# Design review: a nanobody against a Mesocestoides corti PDZ domain-containing protein

The target, from a PDZ domain-containing protein of Mesocestoides corti: MKEPTCYTVNLTAEARGFGFSIRGGHERQQTPMFILRIEKGSPAFRNEKMQIGDEVLEINGTATAALTHAQVVRIVKLGGSHIRLKLRRVSTCTYDLSF

The starting nanobody, numbered sequentially rather than by an antibody scheme: EVQLVESGGGLVQPGGSLRLSCAASDYISSIDNTGWYRQAPGKGREFVAAIDTGGSTIYADSVKGRFTISRDNSKNTVYLQMNSLRAEDTAVYYCAALDTDRGDTLYWGQGTQVTVSS

The predicted pose of the binder on its target:
Amino acid sequence: MKEPTCYTVNLTAEARGFGFSIRGGHERQQTPMFILRIEKGSPAFRNEKMQIGDEVLEINGTATAALTHAQVVRIVKLGGSHIRLKLRRVSTCTYDLSF
Amino acid sequence: EVQLVESGGGLVQPGGSLRLSCAASDYISSIDNTGWYRQAPGKGREFVAAIDTGGSTIYADSVKGRFTISRDNSKNTVYLQMNSLRAEDTAVYYCAALDTDRGDTLYWGQGTQVTVSS
């Protein structure tokens, strides 16, 4: 089992945005937040570090653990064309192997 | 065009207080989602606080318990009360507002300097 690793990415939006989506949030015991989708050819895709399923720990310096999905979207929109993400690579091997 | 005007920045000693204001020009009928970002020298911009028209607030962990965001709808103005200021709060503070009535148009002020130094 590999230990989780944390990393930081900085993205600058283009006409179509940053190119990722997130799922999760605090409002209905749906924590943690994670990367759901990465659009091919986007800033998030060309970053090459981000992967679907990575946990989103911080957005623009703010921890996500106590935030709802709507609150996170609001922070992102107010931040304009720049976003800084702190991410954690979460191993799925233990979960997959438990079957 | 809509303009946001920040005021209230300045020099203050550690442990001191400042109150920032963010007022919109007469061309915005309302400010729906307003927040503050800050940028210290040599660092990226970071989120500070936000408030919506219903009064729901969000705070960065680094400022919770010390900063309070509030809004006065009669003046179309949002305030950031900053208490117990620390040296690491030194930054240019930017007001940002999202006008959801105009397709999520984003406005940013020019910023106000806050310096916490003894």

All structures and binding outcomes here came from computed predictions of the interface, and none was checked by experiment.

## 1. Thr34 and Ala96

The first variant put arginine in place of the binder's Thr34 in CDR1 and glycine in place of Ala96 in CDR3. Both original residues grazed the target's Leu78. Computed binding went down, and the variant had no reliable bound position. A long, charged side chain may have fitted poorly near the leucine, or glycine may have loosened the base of CDR3.

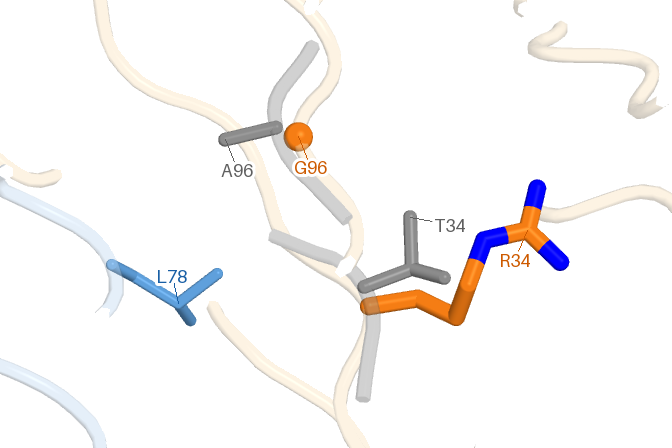
Arginine in place of Thr34 and glycine in place of Ala96, with old side chains gray, new ones orange and the target's Leu78 blue. These views use one predicted model apiece and draw its polar contacts as dashes; a bond that most other predictions lack is treated as absent in the text.

## 2. Asn33 and Thr57

Phenylalanine went in place of Asn33 in CDR1, which rested against the target's Arg74, and proline in place of Thr57 in CDR2, which brushed the target's Gln71. The pair was predicted to diminish binding greatly. No convincing complex emerged, perhaps because the ring crowded the target's helix or because proline distorted the CDR2 backbone.

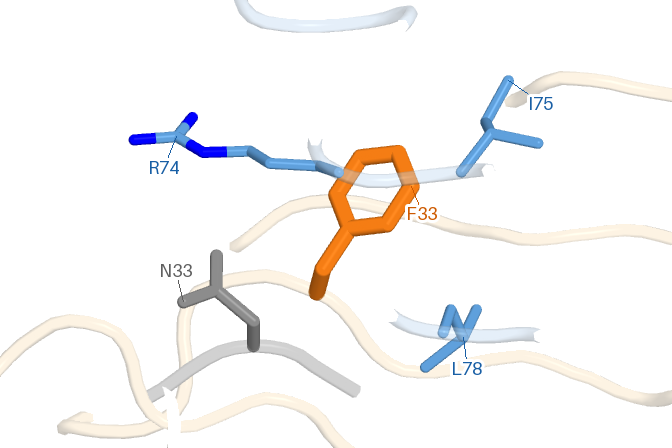
Phenylalanine in place of Asn33, with the target's Arg74, Ile75 and Leu78.

## 3. Asn33 and Gly35

This variant carried glutamine in place of Asn33, next to the target's Arg74, and isoleucine in place of Gly35, a CDR1 residue just within reach of the target's Leu78. Computed binding went down sharply, leaving the nanobody's placement uncertain. Glycine may have left room for the leucine that a branched side chain would fill, though the longer amide at 33 could also have contributed.

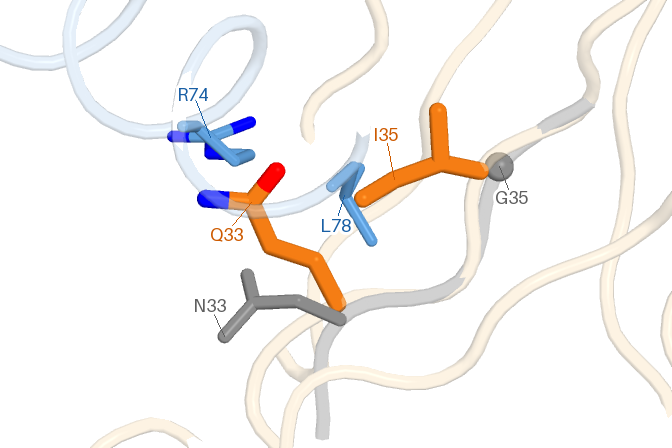
Glutamine in place of Asn33 and isoleucine in place of Gly35, overlaid on the reference pose by the target's Arg74 and Leu78.

## 4. Ile58

The only mutation was threonine in place of Ile58, a CDR2 residue lying against Gln71, Arg74 and Ile75 on the target's helix. It was predicted to diminish binding severely, and no dependable pose remained. Threonine is branched like isoleucine but smaller and polar, so this patch probably needed the fuller hydrophobic cover.

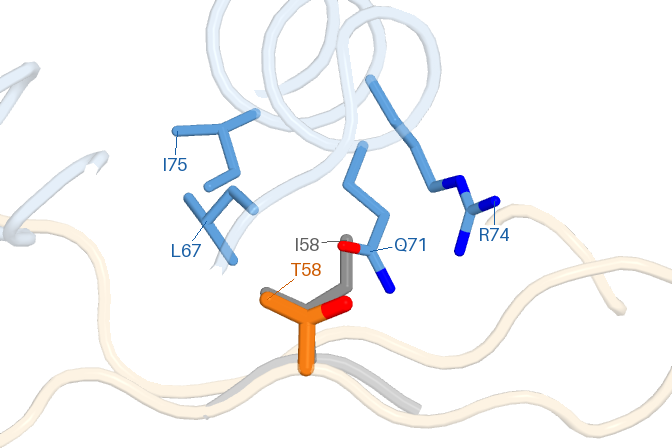
Threonine in place of Ile58, overlaid on the reference pose by the target's Leu67, Gln71, Arg74 and Ile75.

## 5. Ile28

Threonine was put in place of Ile28, a CDR1 residue with no lasting contact with the target. Computed binding went up, and this variant became the reference. Thr28 made no steady contact either, while the binder's Asn33 eased away from the target's Arg74. The contacts did not explain the gain; an indirect effect on the loop's shape was possible.

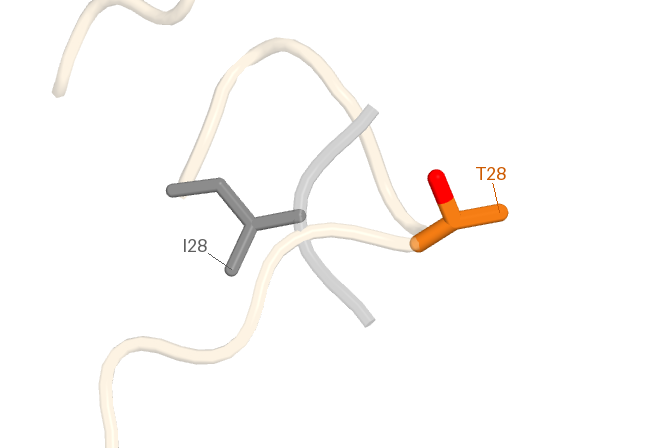
Threonine in place of Ile28, with no target residue near enough to draw.

## 6. Asn33 and Asp52

With Thr28 retained, glutamine went in place of Asn33, now only skimming the target's Arg74 and Leu78. Asparagine went in place of Asp52 in CDR2, which lay against that arginine and formed a salt bridge with it. Computed binding went far down, with no trustworthy complex. Asparagine keeps aspartate's shape without its charge, making loss of the salt bridge a plausible cause, although glutamine may have shared the blame.

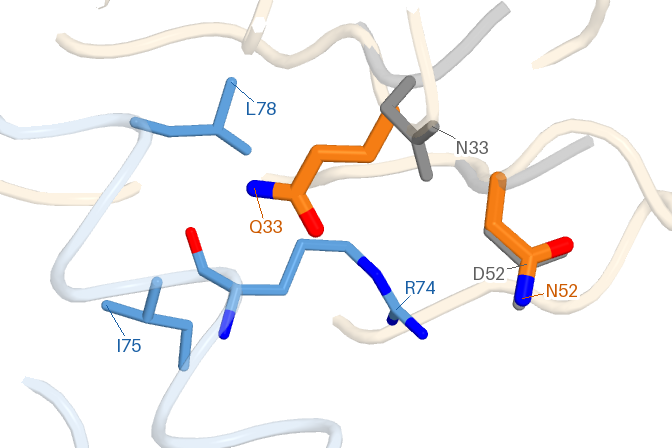
Glutamine in place of Asn33 and asparagine in place of Asp52, overlaid on the reference pose by the target's Arg74, Ile75 and Leu78.

## 7. Ile58 and Ala96

Threonine in place of Ile58 was combined with leucine in place of Ala96. In the reference, the isoleucine covered the target's Gln71 and Ile75, and the alanine lightly met its Leu78. Together the mutations were predicted to diminish binding heavily, and the binding arrangement was unresolved. Thr58 had been enough to do this earlier, so little could be learned about Leu96.

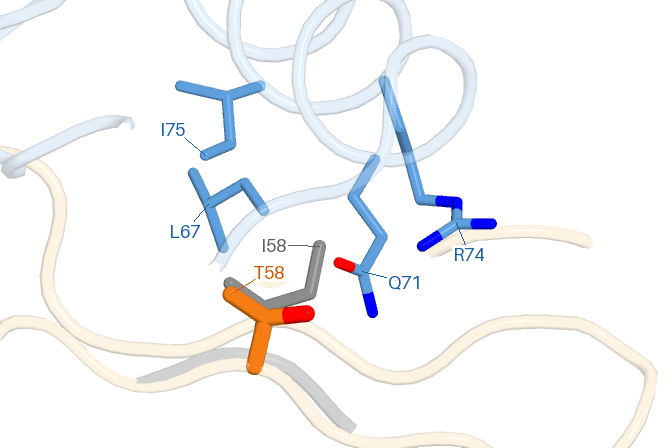
Threonine in place of Ile58, superposed on the reference pose with the target's Leu67, Gln71, Arg74 and Ile75.

## 8. Ala96 and Leu106

CDR3 received tyrosine in place of Ala96 and glutamine in place of Leu106. Both old residues met the target's Leu78, the alanine faintly and the leucine closely. Computed binding went down steeply, and the nanobody could not be placed with confidence. Tyrosine may have been too bulky for the space, or glutamine's amide may have suited the nonpolar surface poorly.

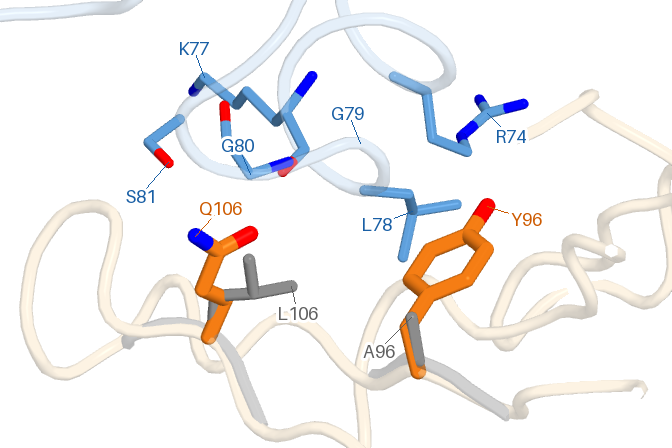
Tyrosine in place of Ala96 and glutamine in place of Leu106, overlaid on the reference pose by the target's Lys77, Leu78 and Gly79.

## 9. Asn33 and Tyr59

Serine went in place of Asn33, loosely adjoining the target's Arg74 and Leu78, and lysine in place of Tyr59, a CDR2 residue at the edge of the target's Thr62. Computed binding stayed about level, and the reference was kept. Ser33 hydrogen-bonded to Arg74 and sat closer against both it and Leu78, while Lys59 remained marginal. The added contacts either mattered little or were offset by the loss of the tyrosine.

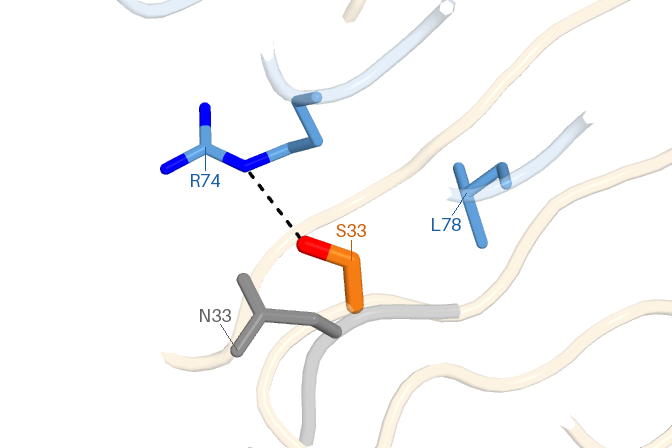
Serine in place of Asn33, with the target's Arg74 and Leu78.

## 10. Gly35 and Asp52

This variant had glutamate in place of Gly35, near the target's Leu78, and arginine in place of Asp52, the salt-bridge partner of the target's Arg74. It was predicted to diminish binding drastically and gave no credible pose. Either mutation could have been responsible: one would press a charge toward a hydrophobic side chain, and the other would turn attraction to Arg74 into repulsion.

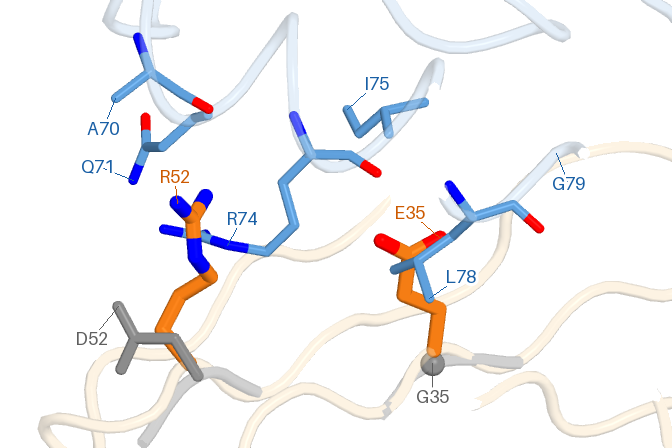
Glutamate in place of Gly35 and arginine in place of Asp52, overlaid on the reference pose by the target's Gln71, Arg74, Ile75 and Leu78.

## 11. Asp52 and Ser56

Arginine in place of Asp52, which paired with the target's Arg74, came this time with alanine in place of Ser56, a CDR2 residue grazing the target's Gln71. Computed binding again went down by a wide margin, without a settled complex. The shared mutation strengthened the suspicion that a positive charge facing Arg74 was unfavorable, though it was not tested alone.

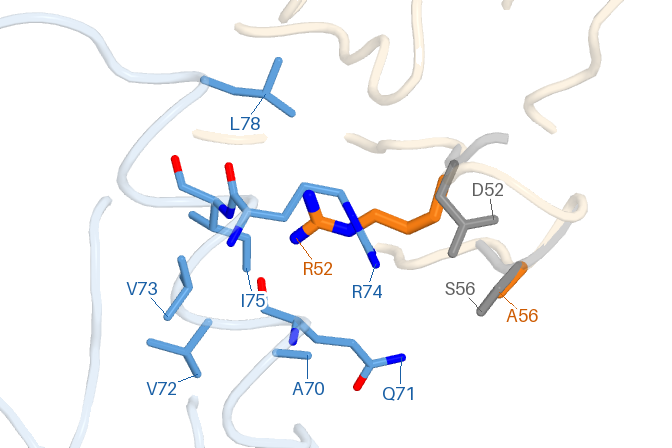
Arginine in place of Asp52 and alanine in place of Ser56, overlaid on the reference pose by the target's Ala70, Gln71 and Arg74.

## 12. Ser30 and Asn33

CDR1 took glycine in place of Ser30, which had no stable target contact, and leucine in place of Asn33, which skimmed the target's Arg74 and Leu78. The pair was predicted to boost binding and joined Thr28 in the reference.

Leu33 nestled against Arg74 and Leu78, while Gly30 stayed out of steady contact. Elsewhere, the binder's Asp61 gained hydrogen bonds to the target's Thr62 and Ala63 backbone, and the binder's Trp108 lost its hydrogen bond to the Leu78 backbone. Leucine plausibly suited Leu78 and the nonpolar stem of the arginine, but glycine could also have helped the loop adjust.

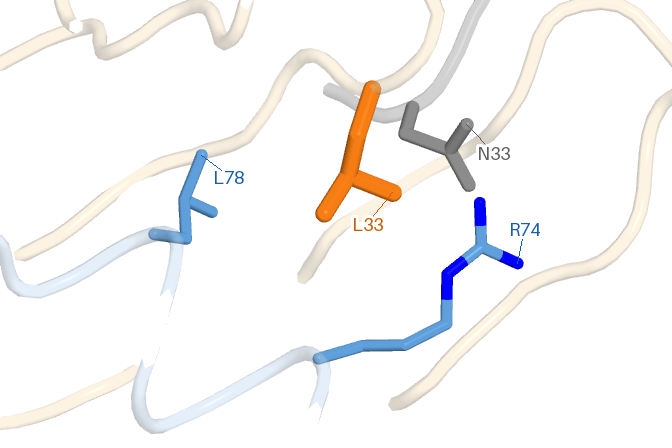
Leucine in place of Asn33, with the target's Arg74 and Leu78.

## 13. Leu33 and Leu106

Aspartate went in place of Leu33, which lay against the target's Arg74 and Leu78, and alanine in place of Leu106, which also leaned on Leu78. Computed binding went up, and both mutations were carried into the reference.

Asp33 preserved the packing and added a salt bridge to Arg74, and Ala106 still reached Leu78. The binder's Ser56 now hydrogen-bonded to Arg74 through side chain and backbone, and its Trp108 regained the bond to the Leu78 backbone. In exchange, the binder's Asp52 gave up its salt bridge and its Asp61 lost the bonds to the target's Thr62. Arg74 may have been better held in this arrangement, and alanine may have let Trp108 settle closer, but neither mutation was isolated.

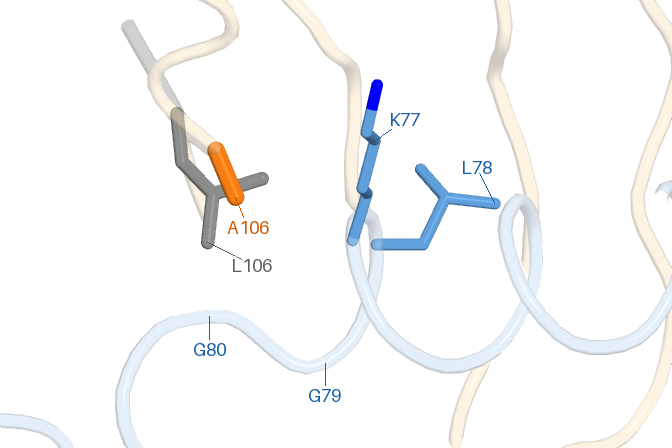
Alanine in place of Leu106, with the target's Lys77, Leu78, Gly79 and Gly80.

## 14. Gly35 and Ser56

Leucine was put in place of Gly35, beside the target's Leu78, and methionine in place of Ser56, now hydrogen-bonded to the target's Arg74. The variant was predicted to diminish binding greatly and had no well-defined pose. Methionine lacks the hydroxyl that helped hold the arginine, and leucine, like the other replacements for Gly35, may have found too little room.

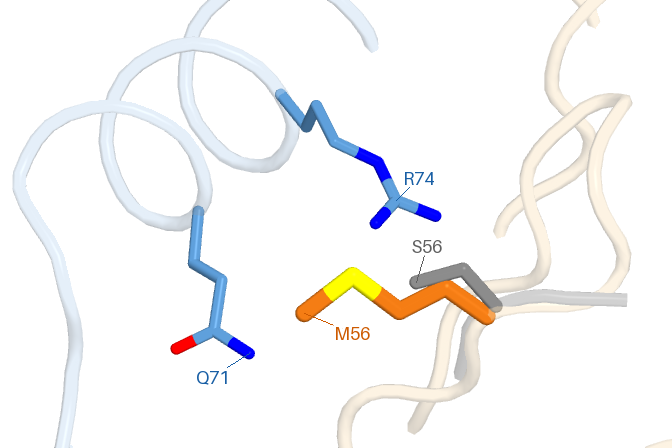
Methionine in place of Ser56, overlaid on the reference pose by the target's Gln71 and Arg74.

## 15. Ala50 and Leu98

Aspartate went in place of Ala50 in CDR2, which lightly touched the target's Arg74 and Leu78, and glutamine in place of Leu98 in CDR3, which pressed against the target's Lys77 and Leu78. Computed binding went down sharply, and no reliable contacts could be assigned. Both mutations brought polar groups toward Leu78, where burying them probably cost more than any attraction to Arg74 could repay.

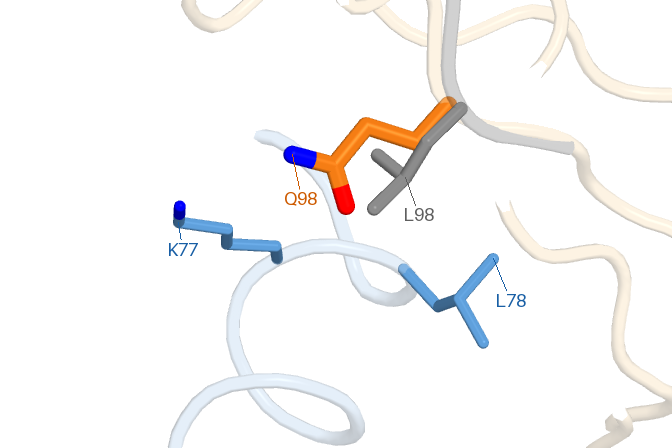
Glutamine in place of Leu98, overlaid on the reference pose by the target's Lys77 and Leu78.

## 16. Asp52 and Ala106

This variant had alanine in place of Asp52, still resting against the target's Arg74, and lysine in place of Ala106, against the target's Leu78. The mutations were predicted to diminish binding strongly.

Ala52 hardly reached Arg74, and Lys106 lay on the target's Gly79 and Gly80 instead of Leu78. On the binder, Ser56 lost its backbone hydrogen bond to Arg74, Trp108 lost its bond to Leu78, and Asp104 no longer packed against the target's Lys77. Asp52 may have helped position the arginine even without a salt bridge, while lysine may have unsettled CDR3.

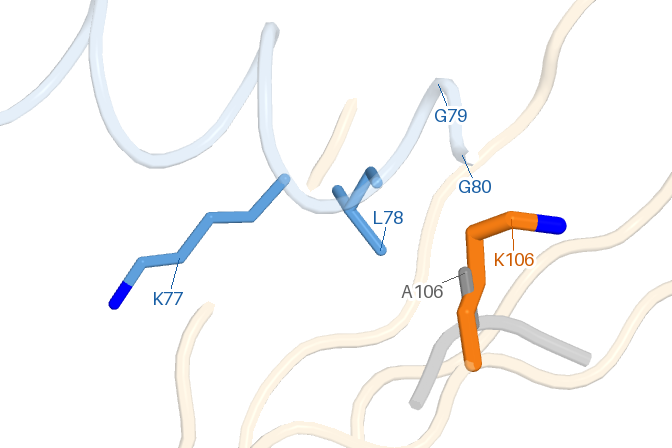
Lysine in place of Ala106, with the target's Lys77, Leu78, Gly79 and Gly80.

## 17. Asp33 and Ser56

Serine went in place of Asp33, which formed a salt bridge with the target's Arg74 and lay against its Leu78. Tyrosine went in place of Ser56, which hydrogen-bonded to the same arginine. Computed binding went far down.

Ser33 touched and hydrogen-bonded to Arg74 but no longer packed against Leu78, and Tyr56 found no lasting contact. The binder's Asp32 picked up a salt bridge to Arg74, while its Asp52 and Ile58 lost their packing against that residue. A substitute salt bridge apparently could not make up for the disrupted network around the arginine.

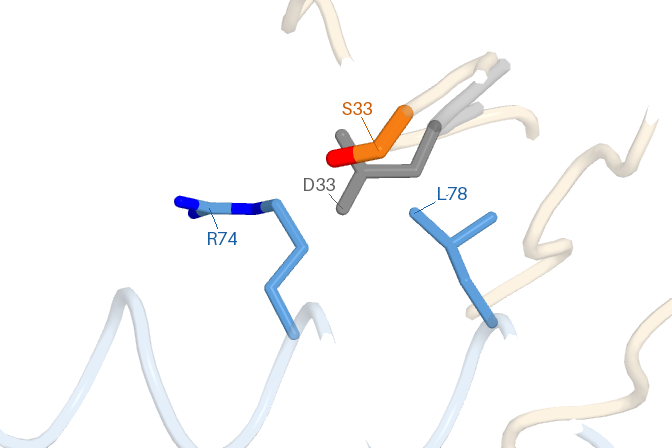
Serine in place of Asp33, with the target's Arg74 and Leu78.

## The final design and what the target favored

Variant 13 was the best overall, with threonine in place of Ile28, glycine in place of Ser30, aspartate in place of Asn33 and alanine in place of Leu106. Its computed binding was far above that of the start, and its interface was predicted with moderate confidence.

The final sequence: EVQLVESGGGLVQPGGSLRLSCAASDYTSGIDDTGWYRQAPGKGREFVAAIDTGGSTIYADSVKGRFTISRDNSKNTVYLQMNSLRAEDTAVYYCAALDTDRGDTAYWGQGTQVTVSS

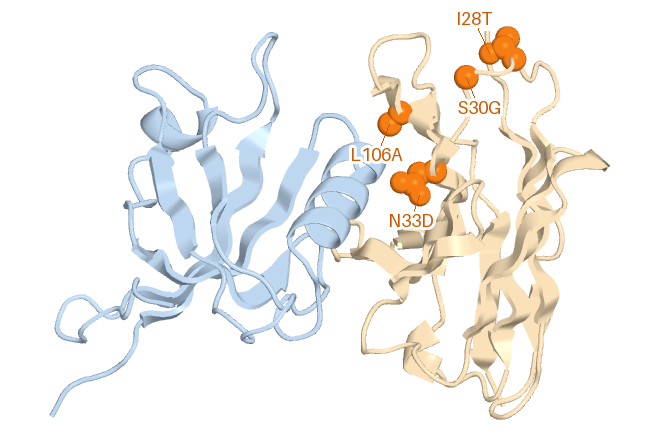
The whole final complex, with the target pale blue, the binder pale orange and the side chains that differ from the start as orange spheres.

The predictions favored a binder that surrounded the target's Arg74 with short acidic and polar side chains: Asp33 for the salt bridge, Ser56 for hydrogen bonds and Asp52 alongside. On the same helix they favored hydrophobic cover, with the binder's Ile58 over the target's Gln71 and Ile75, and its Leu98 and Ala106 against the target's Leu78. The binder's Asp104 supplied a negative charge for the target's Lys77.

The nanobody's framework completed the modelled interface, although no variant tested it. Its aromatic Tyr37, Phe47 and Trp108 covered the target's Asn60, Thr62, Ile75, Leu78 and Gly79, and the backbone of its Arg45 hydrogen-bonded to the target's Arg84.

The clearest thing to avoid was a smaller, polar residue at binder position 58. On the less certain evidence of paired mutations, the predictions also disfavored losing the acid at 52, replacing Ser56, putting phenylalanine or glutamine at 33, and introducing polar or charged groups at 50, 98 or 106. They favored keeping Gly35 and Ala96 small, probably to leave room for the target's Leu78.